Client: The target is a DUF4178 domain-containing protein from Spirochaetota: MGFLKRLFGVPEKKKTDVIKRTPMNIKVGDIVIYYEIDYEVLAVIDWVDDGFMWKEYKFQQTPKETCWLSAEVDDGSIGLVFYTLVKDFPYQNNFPKELTYNGKKYFLEEKGTASGSLTSRAGIQSYKCAYQDYISEDETSYLSIEDYGGELEISTGISIRESELNILPGE

The starting nanobody is: QVQLQESGGGLVEAGGSLRLSCLGSGLFSRLRAVGWFRQAPGKEREFVASISRSGGTTNYADSVKGRFTISRDNAKNTVYLQMSSLKPEDTAVYYCAGKFQRRPPVWGQGTQVTVSS

Modelled complex:
């Protein structure tokens, strides 16, 4: 088939790469289904530090609301945490090592900075945040405070399984 | 937060043994993985061994398989690297690193291992 198209002067179109989707290769424009909610993937962040790499995805649900999925290879499988944004956070600054939110006590687990690149419809750009991450006392929930150049984003997260996601490639 | 401190480095003759320790503070038992890395002068840091939170999964670089053993004692907030059959090419600064979910690893300060021929 490709040979005949070249003989008649029609350029052979490159075969579109059909790569099986996993949580490690989700693309902008893909649809991720989680518990019957369809999320459009708006952005992919590739984080890198000292040769370690992990991914985050910005999701938009219907009705319009954004969430984040973090994905990382973990001991031969894919570790996933699903984050939802916190809108009425009671702390403004000087975040303590122990804090309470929605009746759960959280302990500071780690803080630092991370660097990577963000891919969206607008293109690719360098991306950096400062973070403070907490774990709940019962270890069932994460709480993350991220600073993107003076803009704070607070989220809570739970670990999920790859089998809970259905990933539909976009067009 | 976690801070990591290596100990047990030193000078040893080829064929000898050393045991490195990585002592952690704070939420050490929550580190999803703890590993050893090494860096010789003028070379890039390279992976040596890692161990999962429960100790049930271990990984080794090919160059150390069969000679090095990693183990973890969460009650003592410590990870060990037992090194045997040491060779001059094992000479390096050995670093302990620990990883939580999603974020860059936490690094120790390093301990020097020198293997003389």
């Amino acid at each position: 088939m490709g040979f005949l198209k070249r003989l008649f002067g029609v350029p052979e179109k490159k075969k579109t790469d059909v790569i099986k989707r996993t949580p490690m290769n989700i693309k902008v424009g893909d649809i991720v289904i989680y518990y019957e909610i369809d999320y459009e993937v708006l952005a992919v962040i590739d984080w890198v530090d000292d040769g370690f790499m992990w991914k985050e995805y910005k999701f938009q649900q219907t009705p319009k609301e954004t969430c984040w999925l973090s994905a990382e290879v973990d001991d031969g499988s894919i570790g996933l945490v699903f984050y939802t944004l916190v809108k009425d956070f009671p702390y403004q600054n000087n975040f303590p090592k122990e804090l309470t939110y929605n009746g759960k006590k959280y302990f500071l687990e780690e803080k630092g900075t991370a660097s990577g690149s963000l891919t969206s419809r607008a293109g690719i750009q360098s991306y950096k945040c400062a973070y403070q991450d907490y774990i709940s006392e019962d270890e069932t929930s994460y709480l993350s405070i991220e600073d993107y150049g003076g803009e704070l984003e607070i989220s809570t997260g739970i670990s999920i399984r790859e089998s809970e996601l259905n990933i539909l490639p976009g067009e | 937060q976690v801070q990591l401190q290596e100990s047990g480095g030193g000078l040893v003759e080829a064929g000898g043994s050393l045991r490195l320790s990585c002592l952690g503070s704070g939420l050490f038992s929550r580190l999803r993985a703890v590993g050893w890395f090494r860096q010789a002068p003028g070379k890039e840091r390279e992976f040596v061994a890692s161990i999962s939170r429960s100790g049930g999964t271990t990984n080794y670089a090919d160059s150390v398989k069969g000679r090095f053993t990693i183990s973890r004692d969460n009650a003592k907030n410590t990870v060990y690297l037992q090194m045997s059959s040491l060779k001059p090419e094992d000479t390096a600064v050995y670093y302990c690193a620990g990883k939580f979910q999603r974020r860059p690893p936490v690094w120790g300060q390093g301990t020097q291992v020198t293997v003389s021929s």

Consultant: All structures and binding changes here are computed predictions, not laboratory measurements.

Client: The first round puts aspartate in place of the binder's Pro104, numbering sequentially along each chain. This CDR3 proline rests against target Asp49, Trp54 and Tyr131.

Consultant: Predicted binding is far weaker, with no reliable pose. Aspartate probably suits neither the aromatic rings nor the nearby acid, and may loosen the loop.

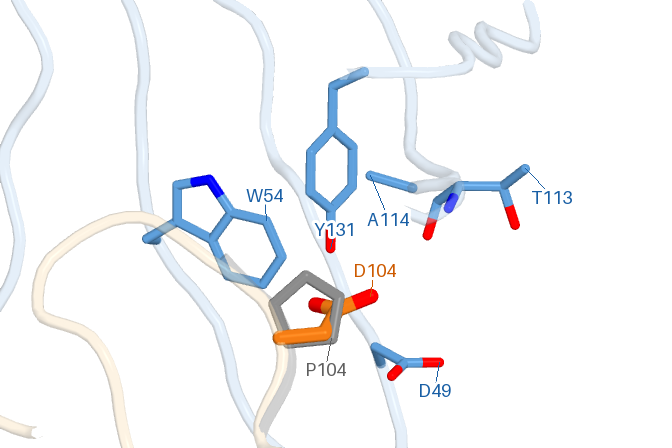
Aspartate (orange) in place of Pro104 (gray), overlaid on the earlier pose, with target Asp49, Trp54 and Tyr131 in blue. Each close-up shows one of several predicted models, with close polar atoms joined by dashes; only those that persist from model to model count as bonds in the text.

Client: What about asparagine in place of Arg30, which reaches from CDR1 to touch target Ile135 and form salt bridges with Glu109 and Glu139?

Consultant: That is predicted to impair binding greatly. The nanobody's placement becomes uncertain, plausibly because a short, neutral amide cannot replace those charge pairs.

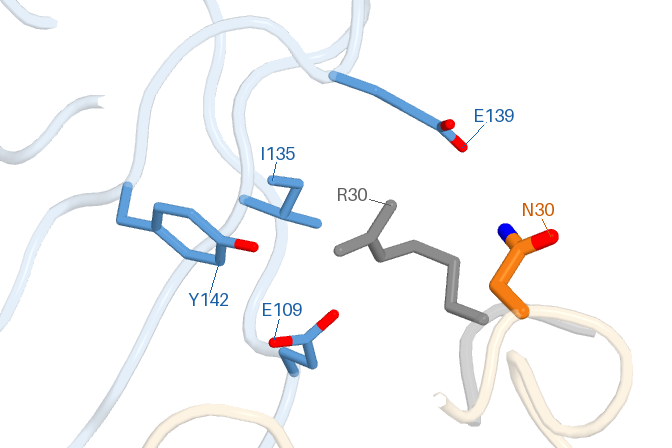
Asparagine in place of Arg30, overlaid on the earlier pose near target Glu109 and Glu139.

Client: Next come two CDR1 swaps, phenylalanine in place of Leu27 and tyrosine in place of Ala33. The leucine touches target Glu109; the alanine has no steady partner.

Consultant: The pair is computed to be favorable and becomes the baseline. Phe27 spreads across target Phe107, Glu109 and Ile135, while Tyr33 hydrogen-bonds to the backbone of target Asp75. Either addition could explain the gain.

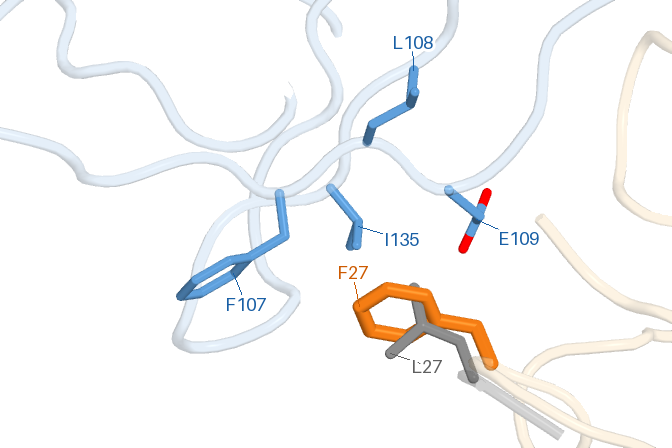
Phenylalanine in place of Leu27, beside target Phe107, Glu109 and Ile135.

Client: And tyrosine in place of Phe100 with histidine in place of Arg102, both in CDR3? Phe100 lies against target Glu109 and Glu110; Arg102 forms salt bridges with target Glu56 and Glu146.

Consultant: Together they are predicted to be harmful. Tyrosine keeps the same neighbors, and histidine retains backbone hydrogen bonds to target Trp54 and Glu72 but loses the salt bridges. That loss may matter, though neither swap is isolated.

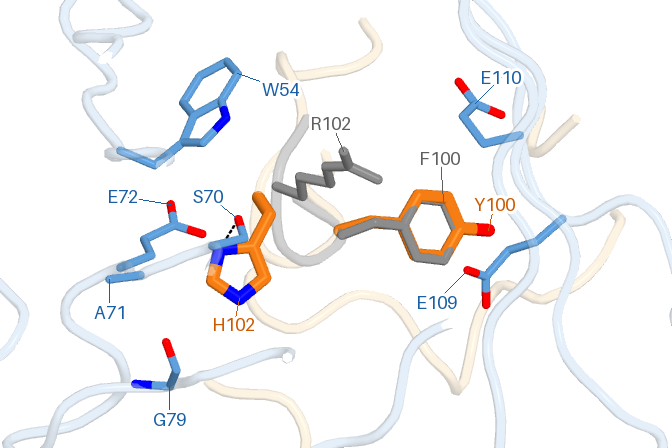
Tyrosine and histidine in place of Phe100 and Arg102, near target Trp54, Glu72 and Glu110.

Client: How about phenylalanine in place of Gln101, a CDR3 residue that hydrogen-bonds to target Ser70 and touches Val81?

Consultant: Predicted binding is stronger, so this joins the baseline. The ring contacts target Ser70, Ala71, Glu72, Gly79, Leu80 and Val81, probably covering this strand surface more fully than glutamine can.

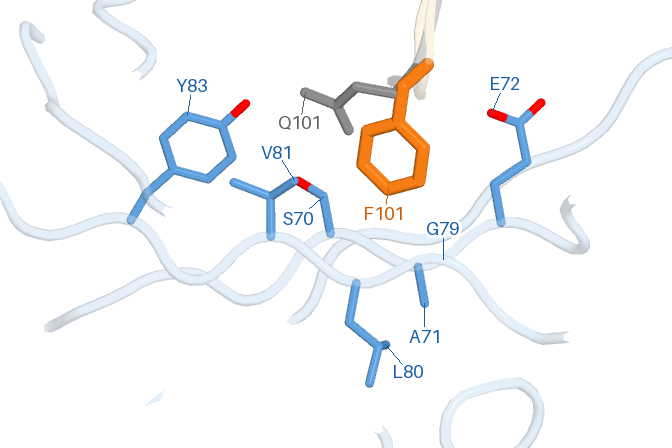
Phenylalanine in place of Gln101, with target Ser70, Gly79 and Val81.

Client: Now take tryptophan in place of Tyr33 and asparagine in place of Arg102. Tyr33 touches target Asp74 and Asp75; Arg102 now pairs with target Glu56, Asp133 and Glu146.

Consultant: Predicted binding is about the same, and the baseline stands. Trp33 meets target Phe52 instead. Asn102 keeps the backbone bonds and hydrogen-bonds to target Trp54, Glu56 and Ser70, perhaps offsetting the lost salt bridges.

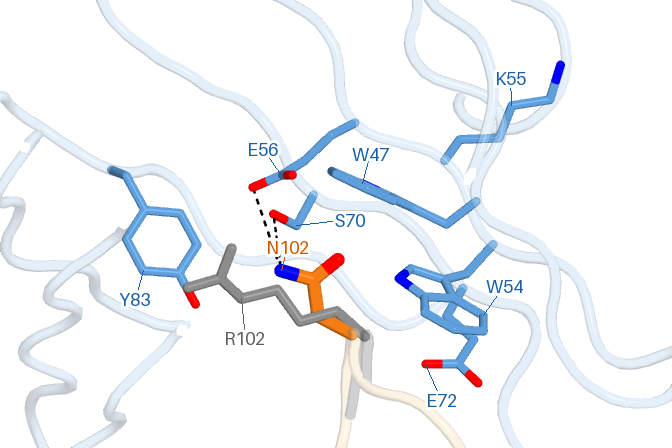
Asparagine in place of Arg102, among target Trp54, Glu56 and Ser70.

Client: What if asparagine in place of Arg102, the partner of those three acids, is the only swap?

Consultant: It is predicted to be harmless, but is not adopted. The same hydrogen bonds form, suggesting that positive charge is dispensable here when other polar contacts compensate.

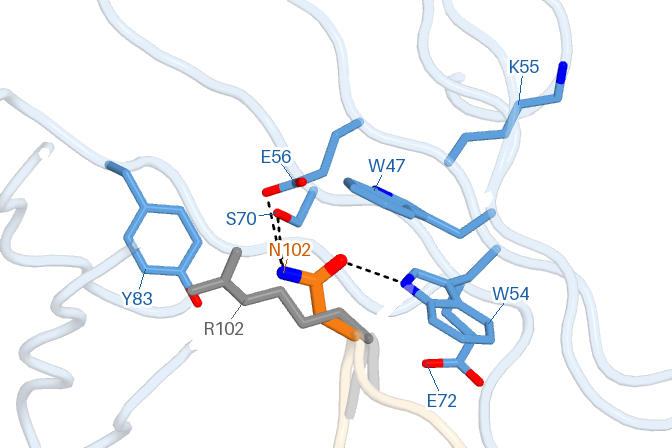
Asparagine alone in place of Arg102, with target Trp54, Glu56 and Ser70.

Client: Back in CDR1, what does serine in place of Arg32 do? The arginine makes a salt bridge with target Asp74.

Consultant: It is predicted to improve binding and is carried forward. Serine only grazes that aspartate, while binder Tyr33 leaves target Asp74 and Asp75 for Phe52. The aromatic contact might help, but the contacts do not clearly explain the gain.

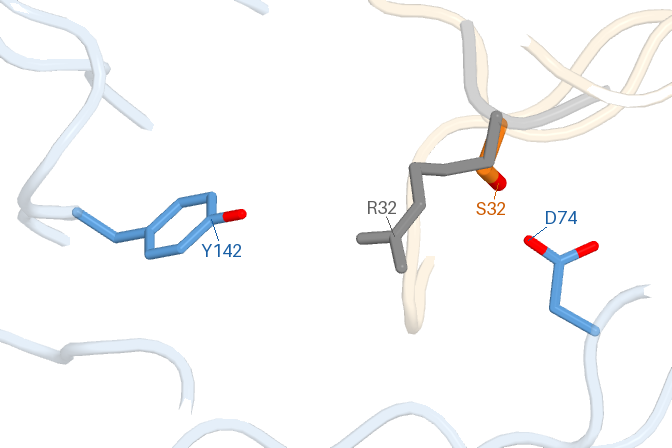
Serine in place of Arg32, near target Asp74 and Tyr142.

Client: Consider arginine in place of Phe100 plus asparagine in place of Pro104. The phenylalanine touches target Glu109 and Glu110; the proline touches target Asp49, Trp54, Ala114 and Tyr131.

Consultant: This round is computed to be highly unfavorable, yielding no dependable pose. Losing both rings may cost packing and loop shape, though their effects cannot be separated.

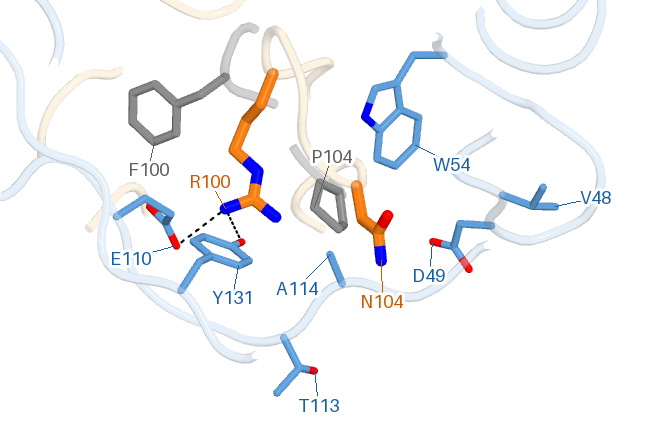
Arginine and asparagine in place of Phe100 and Pro104, near target Trp54, Glu110 and Tyr131.

Client: And arginines in place of both Phe100, beside those glutamates, and Phe101, on the target patch around Gly79 and Val81?

Consultant: Predicted binding is much weaker, again without a trustworthy placement. Added positive charge apparently cannot replace aromatic packing, even on an acidic target.

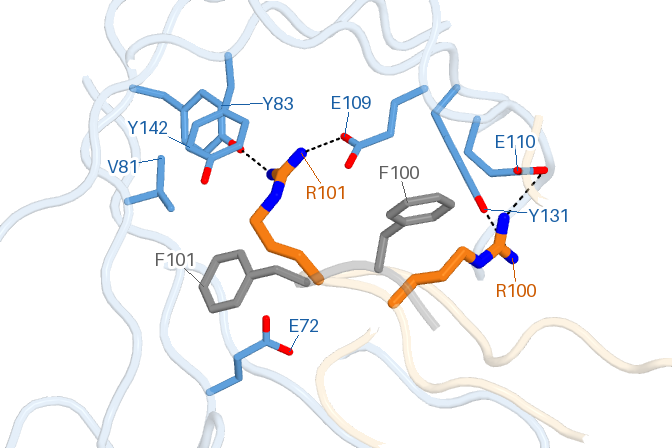
Arginines in place of Phe100 and Phe101, with target Glu72, Val81 and Glu110.

Client: What about restoring leucine in place of Phe27, which touches target Phe107, Glu109 and Ile135?

Consultant: The reversal is computed to be neutral, and Phe27 stays. Leucine reaches only target Glu109, so the ring's extra contacts seem inessential. That hints that Tyr33 supplied the earlier gain, although the baseline has since changed.

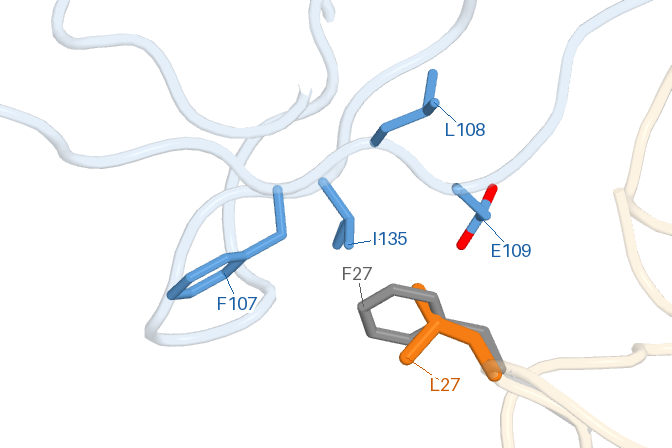
Leucine in place of Phe27, beside target Phe107, Glu109 and Ile135.

Client: Another round has tyrosine in place of that same Phe27, and isoleucine in place of Pro105, a CDR3 residue against target Asp49 and Phe52.

Consultant: The combination is predicted to impair binding. Tyr27 keeps phenylalanine's partners; Ile105 still touches target Phe52 and makes a backbone hydrogen bond to Asp49. A looser loop or a poorly accommodated hydroxyl could be responsible.

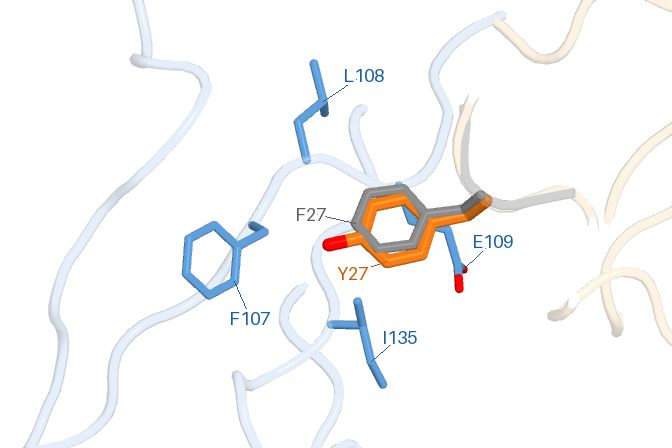
Tyrosine in place of Phe27, with target Phe107, Glu109 and Ile135.

Client: How does arginine in place of Phe101 fare alone? The ring covers target Ser70 through Glu72 and Gly79 through Val81.

Consultant: It is predicted to be very harmful. Arginine gains a salt bridge with target Asp74, but of the old patch it keeps only Gly79. Broad packing seems worth more here than a charge pair.

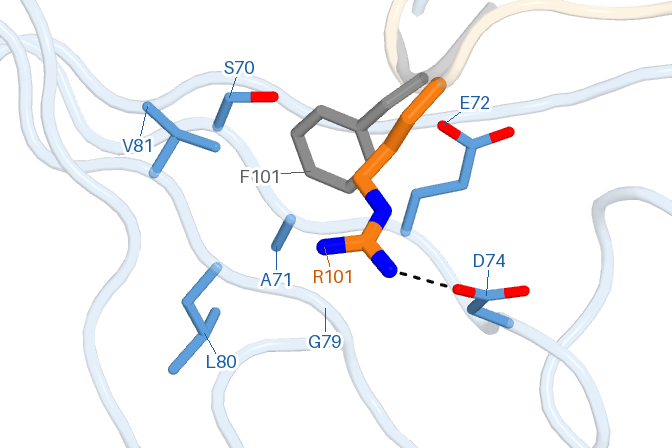
Arginine in place of Phe101, near target Asp74, Gly79 and Val81.

Client: And leucine in place of Tyr33, now resting on target Phe52?

Consultant: Predicted binding is essentially unchanged, so tyrosine remains. Leucine touches the same ring, suggesting that a nonaromatic hydrophobic side chain suffices.

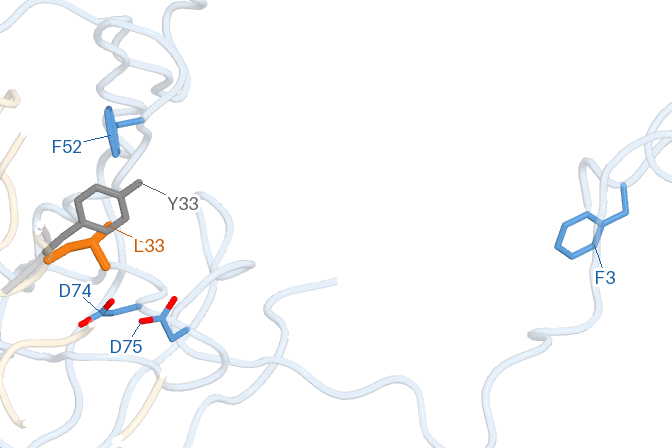
Leucine in place of Tyr33, with target Phe52, Asp74 and Asp75.

Client: What happens with asparagine in place of Phe100, the ring against target Glu109 and Glu110?

Consultant: That is computed to be unfavorable. Asparagine hydrogen-bonds to target Glu110 but loses Glu109, and binder Tyr33 and Arg102 lose packing against target Phe52 and Trp54, respectively. The ring may help seat the surrounding loops.

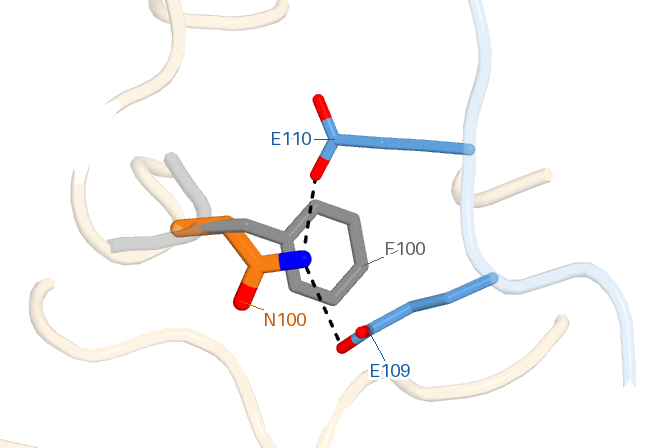
Asparagine in place of Phe100, beside target Glu109 and Glu110.

Client: How about leucine in place of Pro104, which sits among target Asp49, Trp54, Ala114 and Tyr131?

Consultant: Predicted binding is far weaker. Leucine loses target Ala114 and Tyr131, and the binder's framework Trp107 loses its hydrogen bond to target Asp50. Proline's compact shape and rigidity probably matter more than hydrophobicity alone.

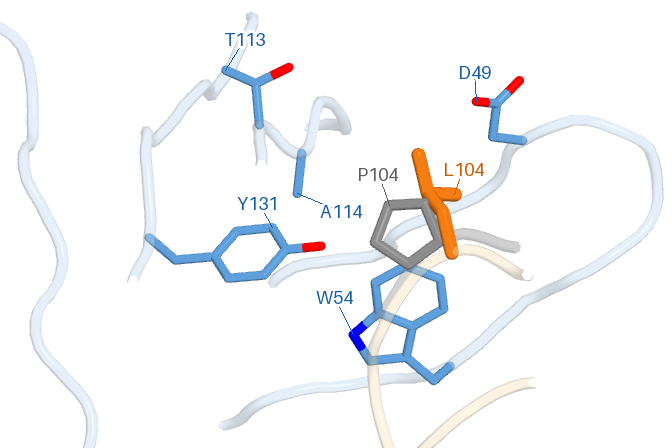
Leucine in place of Pro104, among target Asp49, Trp54, Ala114 and Tyr131.

Client: Which design comes out best overall?

Consultant: The one carrying Phe27, Ser32, Tyr33 and Phe101, with a confidently modelled interface and far stronger predicted binding than the start: QVQLQESGGGLVEAGGSLRLSCLGSGFFSRLSYVGWFRQAPGKEREFVASISRSGGTTNYADSVKGRFTISRDNAKNTVYLQMSSLKPEDTAVYYCAGKFFRRPPVWGQGTQVTVSS

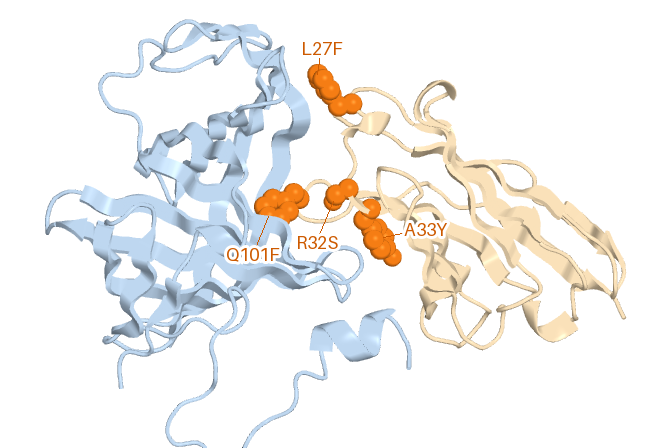
The final complex, with the target pale blue, the binder pale orange and the changed side chains as orange spheres.

Client: So what does this target want from a binder?

Consultant: The predictions favor a closely fitting CDR3: phenylalanine at 101 across the target's strands, phenylalanine at 100 against target Glu109 and Glu110, and proline at 104 against target Trp54 and Tyr131. In CDR1, they favor Arg30 pairing with target Glu109 and Glu139, but a small serine over arginine at 32.

There is latitude elsewhere in the binder: arginine or asparagine at 102, phenylalanine or leucine at 27, and tyrosine or leucine at 33. The predictions argue against replacing Pro104, trading Arg30 for a short amide and, less certainly, changing Pro105. Acidic as the target is, they also discourage giving up aromatic packing for extra positive charge.